Editing a minibinder against a Pseudomonas DUF3077 domain-containing protein

Target sequence: MNAHVKLNAAIATTTETCAFLMLPGGGHLLETKDACEMKTSLEVASSLAEGVRLFAQRLADDINDGGFVHLDEMKALSFCAEAAAAITTSVSRSIPEPDNAAD

Starting binder: MTAEEFDEALQEAIEIMKNPDPEEVDSLPDGEFFLFLFLSFILSASSSSSSVASFLPRLPRSPRFRRRLRRFRRRIRR

Computed backbone of the complex, before any changes:
């Protein structure tokens, strides 16, 4: 048994890198750093998702009040969503498949 | 809009995404249409798909949806 995690696989403590922000020619502009603390990483992802929800709510209100949305606001929201997804994936990748998924 | 009203709009958008009806999407107010589009985009990003066309298999092919999207783009500024 490896000394890193001795409980079941659900108690991995560090993250794996996950690339995001696809470039036109292929590949990605950014990636999450590997070996981050899982709890801290998920807290950041949660905060980003909440920020996306709150900002999207304001944009919808502004649009219904006759306003406009700037393209860069949509791009910033998209970035935050992509980052949160990449962080979440970086945590998920570091958790091995449960042995007792018997069927 | 109150937090409760936003939550109700969000739940409605989620239900529409599960079984999208082009006429229902077409009739959404512009703010709710924006929410529907953005939620669809977020869900596709979490699946690591590089194409927006994979969000809602029926909607990307619908002429009604394409016309609705074109009308909404007039609310976007650079």
């Amino acid at each position: 048994m490896n000394a890193h995690v001795k409980l079941n696989a659900a108690i991995a403590t560090t993250t794996e890198t996950c690339a995001f922000l696809m470039l036109p020619g292929g590949g990605h502009l950014l990636e999450t750093k590997d070996a981050c603390e899982m709890k801290t990483s998920l807290e950041v992802a949660s905060s980003l998702a909440e920020g996306v929800r709150l900002f999207a709510q304001r944009l919808a209100d502004d649009i219904n009040d006759g306003g406009f949305v700037h393209l860069d606001e949509m791009k910033a929201l998209s970035f935050c969503a992509e980052a949160a997804a990449a962080i979440t994936t970086s945590v998920s990748r570091s958790i091995p498949e449960p042995d007792n998924a018997a069927d | 809009m109150t937090a409760e009203e936003f939550d109700e709009a969000l739940q409605e958008a989620i239900e529409i995404m599960k079984n999208p009806d082009p006429e229902e999407v077409d009739s959404l107010p512009d703010g709710e249409f924006f929410l529907f589009l953005f939620l669809s985009f977020i869900l596709s990003a979490s699946s690591s798909s590089s194409s927006v066309a994979s969000f809602l298999p029926r909607l990307p092919r619908s002429p009604r949806f394409r016309r609705r999207l074109r009308r909404f783009r007039r609310r976007i500024r650079r």

All structures and outcomes here are computer predictions of binding, not measurements.

1. The first mutant, F41->N with R78->P, comes out about level with the starting binder in the prediction. In the binder's third helix, F41 rests against target S78, and asparagine replaces that contact with a hydrogen bond. At the binder's C-terminus, R78 only grazes target H70 and L71, and proline grazes L71 alone. Binder F6 also loses contact with target R53. The new hydrogen bond may offset the lost packing. The starting design remains the current lead.

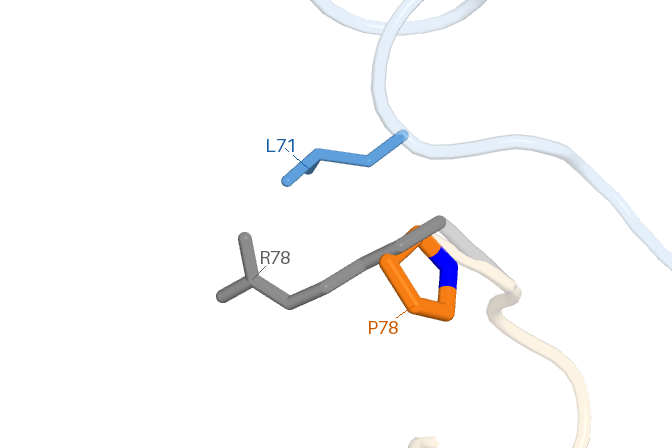
Binder edit R78->P beside target L71, with the old side chain in gray, the new one in orange and the target in blue. Each close-up shows one of several predicted models, with close polar atoms joined by dashes; some don't hold up in repeat predictions, and the text doesn't count them.

2. G31->E with R78->Y is expected to enhance affinity. In helix 3, the backbone hydrogen bond from G31 to target N64 gives way to glutamate lying against that residue. At the tail, Y78 leans on target L71 and makes a backbone hydrogen bond to H70. The pose also shifts: binder F38 gains target L59, A60 and I63, while binder M1, E32 and F34 each lose an interaction. Better burial of that nonpolar patch could explain the gain, though neither edit is tested alone. Both carry forward into the current lead.

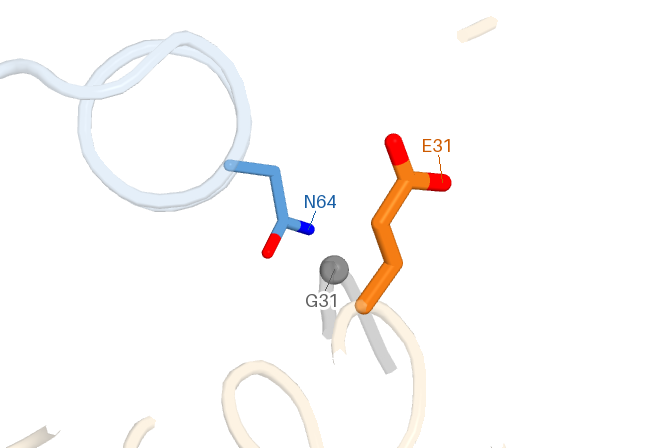
G31->E next to target N64, with the old binder overlaid on the new pose.

3. With F41->I and I76->S, the binder comes out far behind in the prediction. In the current lead, both F41 and the tail residue I76 cover target L71 and M74. The mutant cannot be placed reliably, so its contacts are unknown. Shrinking one side chain and making the other small and polar may uncover the same hydrophobic patch from two sides. Neither edit is kept.

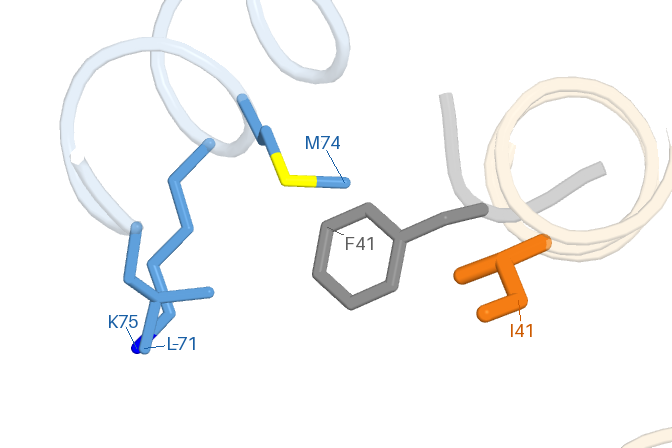
F41->I shown with target L71, M74 and K75.

4. Pairing R77->Y with Y78->H is expected to reduce affinity sharply. Binder R77 lies against target F68 and H70, and its backbone hydrogen-bonds to the backbones of target V69 and L71. Binder Y78 continues that attachment along the target loop. No dependable pose emerges for the mutant. Changing both neighbors may disturb the backbone pairing, but the blame cannot be divided, and the current lead stands.

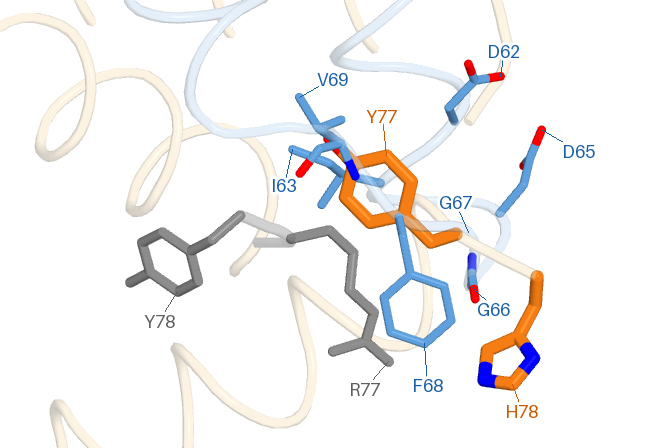
R77->Y and Y78->H near target residues including I63, G66, F68 and V69.

5. F34->Y plus R75->F comes out behind in the prediction. Either ring at binder position 34, in helix 3, meets target I63. The visible change is in helix 4, where R75 touches target G66 and F68 and hydrogen-bonds to the G66 backbone. Phenylalanine keeps the main-chain pairing with target V69 and touches I63 and G66, but loses the F68 contact and the bond to G66. Its side chain cannot donate a hydrogen bond, which may contribute to the setback. Both edits are dropped.

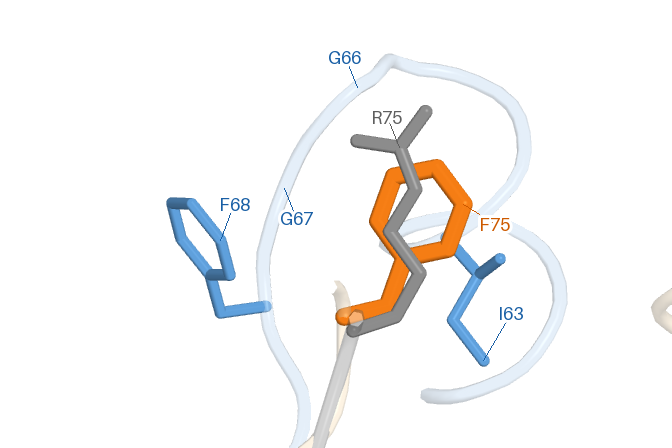
R75->F among target I63, G66, G67 and F68.

6. E31->R and Y78->F together put the mutant far behind in the prediction. In the current lead, E31 sits against target N64, and Y78 engages target H70 and L71. The mutant's placement is too uncertain for comparison. One edit reverses a charge, while the other removes only a hydroxyl. The reversal is the larger chemical change, but the contacts do not explain a loss this big. The current lead is unchanged.

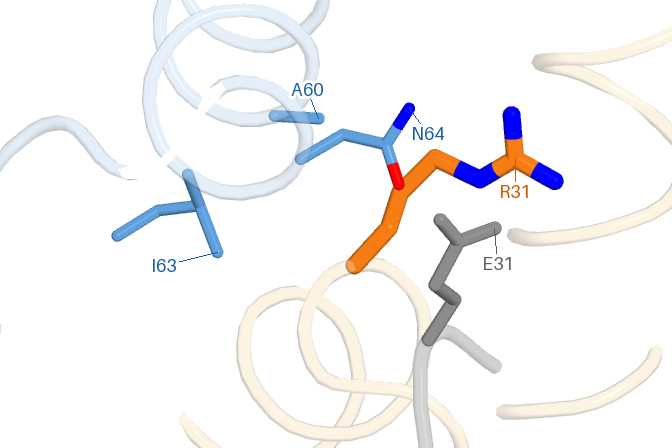
E31->R shown with target A60, I63 and N64.

7. Combining F34->A with R77->I is expected to reduce affinity. Isoleucine preserves the arginine's contacts with target F68 and H70, along with the backbone bonds to V69 and L71. Alanine, however, gives up target I63 and merely brushes N64. Binder E31 also loses target N64, and binder S47 loses a hydrogen bond to target E82. These losses point toward position 34, although the pair does not isolate it. Neither edit carries forward.

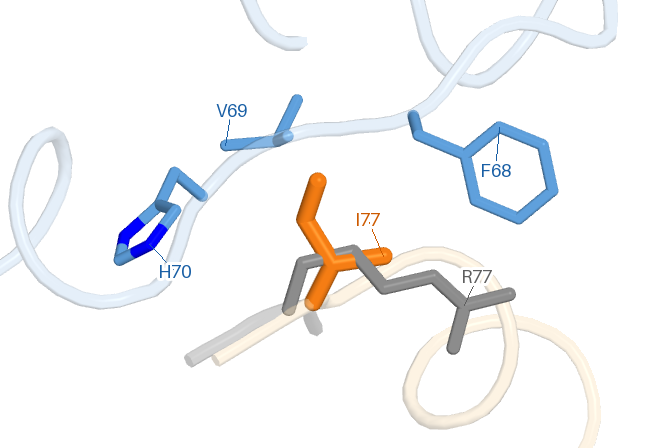
R77->I alongside target F68, V69 and H70.

8. At the N-terminus, M1->K with A3->E comes out far behind in the prediction. Binder M1 makes backbone hydrogen bonds to target Q57 and D61, while A3, in helix 1, lightly touches target R53 and Q57. Lysine near an aspartate and glutamate near an arginine look complementary, yet the mutant has no trustworthy pose. Nearby opposite charges need not form salt bridges, and the contacts leave this result unexplained. Both edits are discarded.

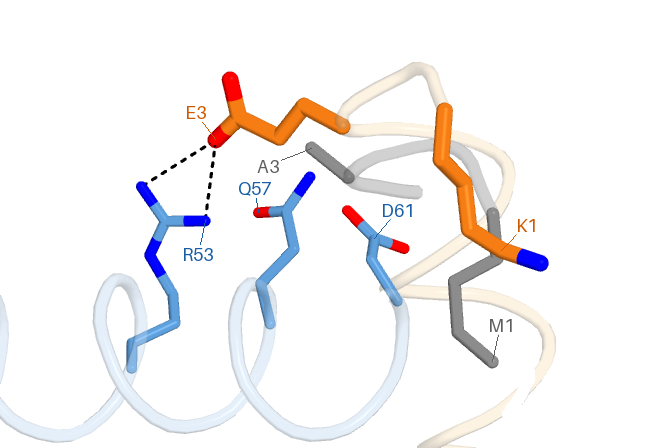
M1->K and A3->E with target R53, Q57 and D61.

9. F41->W with F72->Y is expected to reduce affinity greatly. Binder F41 sits on target L71 and M74, and F72, in helix 4, just reaches target I63 and M74. The mutant's binding geometry is unresolved. Both edits add bulk and a polar group next to nonpolar side chains, so crowding or an unsatisfied hydrogen bond donor is a plausible cause. The current lead keeps both phenylalanines.

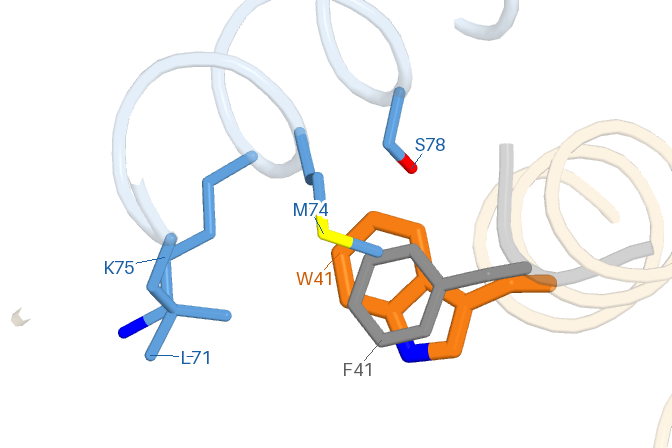
F41->W beside target L71, M74, K75 and S78.

10. The mutant carrying M1->N and F6->T falls far behind in the prediction. In helix 1, binder F6 spans target R53, A56 and Q57, close to the backbone bonds from binder M1 to target Q57 and D61. No reliable complex is available after the edits. Threonine is probably too short to cover the same surface, though losing methionine may matter too. Neither edit is retained.

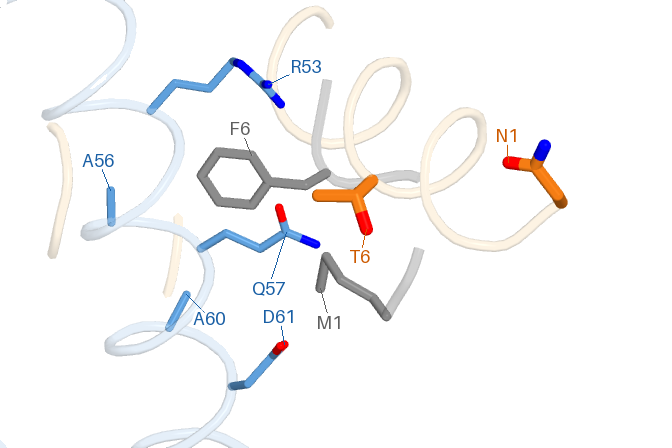
F6->T and M1->N with target R53, A56, Q57, A60 and D61.

11. F34->P with F38->I comes out far ahead in the prediction. These positions are one turn apart in helix 3. Where F34 met only target I63, proline nestles against A60, I63 and N64. Isoleucine keeps target L59 and A60 but gives up the phenylalanine's reach to A56, I63 and M74. Elsewhere, binder M1, A3 and L35 gain packing against target Q57, R53 and A56 respectively, while a few contacts go, including binder I76 with target M74. Proline is often tolerated near the start of a helix, and the two smaller residues may let this one seat more snugly. The credit belongs to the pair, and both enter the current lead.

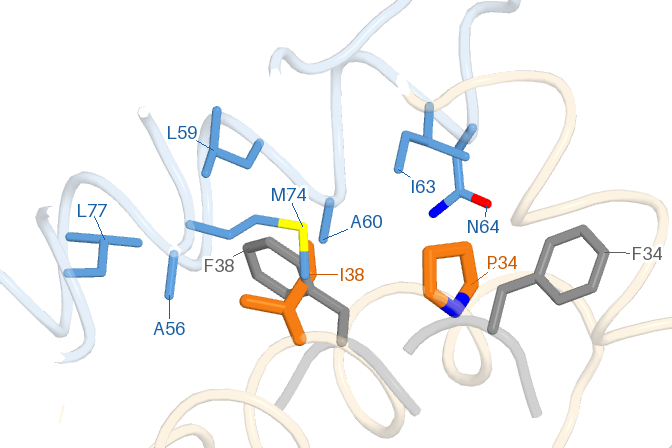
F38->I and F34->P with target residues including L59, A60, I63 and N64.

12. S40->L and S46->A leave predicted affinity essentially unchanged. Binder position 40, in helix 3, has no consistent target contact as serine or leucine. Position 46, in the following loop, only skims target S78 either way. Added hydrophobicity presumably earns little where it has so little to touch. The current lead stays as it is.

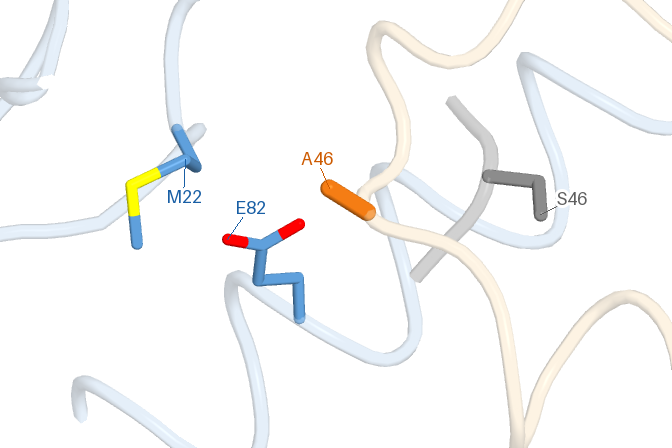
S46->A shown with target M22 and E82.

13. S46->A with Y78->R roughly ties with the current lead in the prediction. The faint contact at binder position 46 moves from target S78 to E82. Arginine reproduces both the tyrosine's backbone bond to target H70 and its packing against L71. This suggests that the last residue needs no aromatic ring in this pose. Neither edit is adopted.

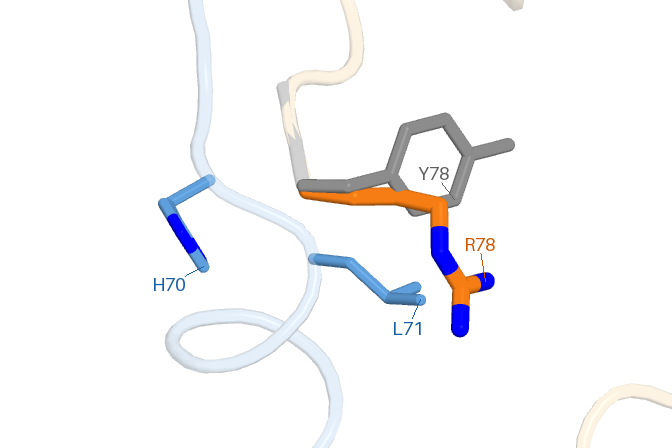
Y78->R next to target H70 and L71.

14. Together, A3->D and I76->M are expected to reduce affinity. Binder A3 now rests against target R53, whereas aspartate makes no lasting contact despite its opposite charge. Binder M1 also loses its packing against target Q57. In the tail, methionine retains target V69 and L71 and adds M74. A loosened N-terminus may outweigh that addition, though methionine could carry its own cost. Both edits are left out.

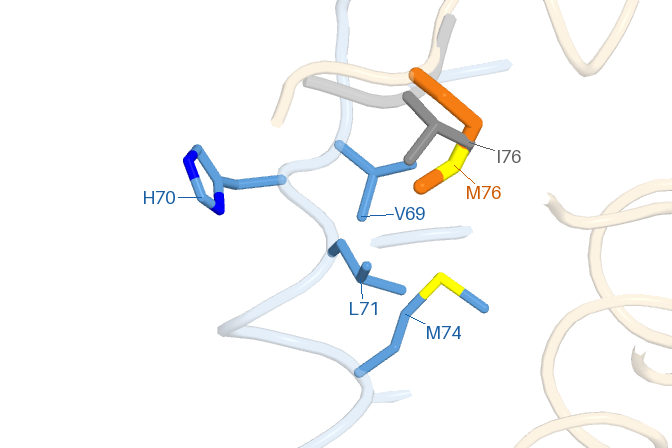
I76->M among target V69, H70, L71 and M74.

15. E31->L with S50->Y ends up behind in the prediction. Leucine keeps the backbone hydrogen bond that E31 now makes to target N64, and adds packing there. Binder loop residue S50 grazes target L71 and K75, while tyrosine grazes target M22 instead. Binder A3 loses target R53, which may matter, but the contacts at the edited sites offer no clear explanation. The current lead holds.

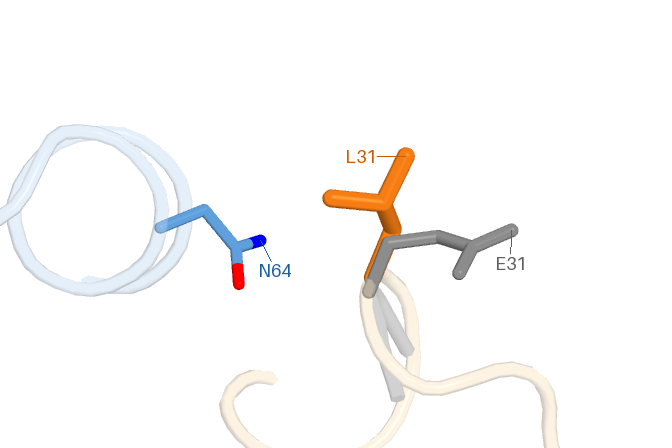
E31->L beside target N64.

16. P34->L with F72->N is expected to reduce affinity by a wide margin. Binder P34 fits against target A60, I63 and N64, and F72 now covers target I63 and M74. The mutant has no convincing docked arrangement. Leucine may not fit the space proline occupies, and asparagine is a poor substitute for a ring on a nonpolar surface, so both edits could disturb the packing around target I63. Neither is kept.

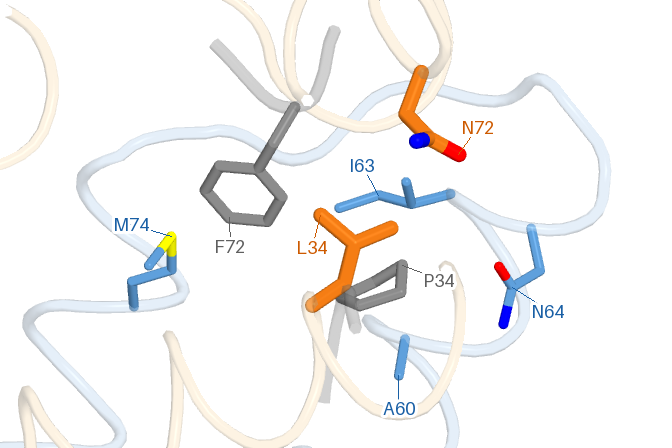
P34->L and F72->N with target A60, I63, N64 and M74.

The best design overall is mutant 11, which carries G31->E, F34->P, F38->I and R78->Y. It comes out far ahead of the starting binder in the prediction, with a confidently modelled interface.

Final binder: MTAEEFDEALQEAIEIMKNPDPEEVDSLPDEEFPLFLILSFILSASSSSSSVASFLPRLPRSPRFRRRLRRFRRRIRY

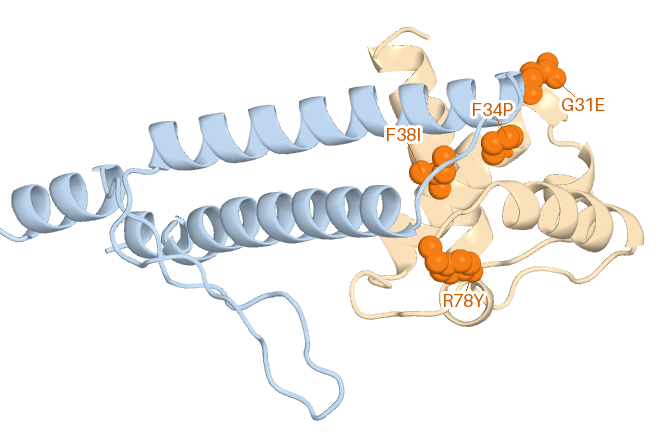
The final complex, with the target in pale blue, the binder in pale orange and side chains that differ from the start as orange spheres.

The predictions favor a binder whose third helix lays closely fitted nonpolar residues on the target's helices. Binder P34, L35 and I38 cover the target face from A56 to N64, with E31 making a backbone bond at its edge, while F41 and I42 cover the target face from L71 to S78. Compact proline and isoleucine are the favored pair at 34 and 38. Mutants with tyrosine, alanine or leucine at 34 all fall behind.

They also favor a C-terminal segment, binder residues 75 to 78, that hydrogen-bonds through its backbone along target V69 to L71. Arginine suits position 75, where it reaches the target G66 backbone, and hydrophobic F72 and I76 supply the packing. Position 78 accepts tyrosine or arginine. At the other end, binder M1, a small A3 and an aromatic F6 cover target R53 and Q57.

The predictions argue against polar replacements at binder positions 6, 72 and 76, acidic residues at 3, and arginine at 31. Isoleucine and tryptophan at 41 also fare badly, although asparagine is tolerated there in the starting pose. Since every mutant carries two edits, each of these single-position preferences remains an inference.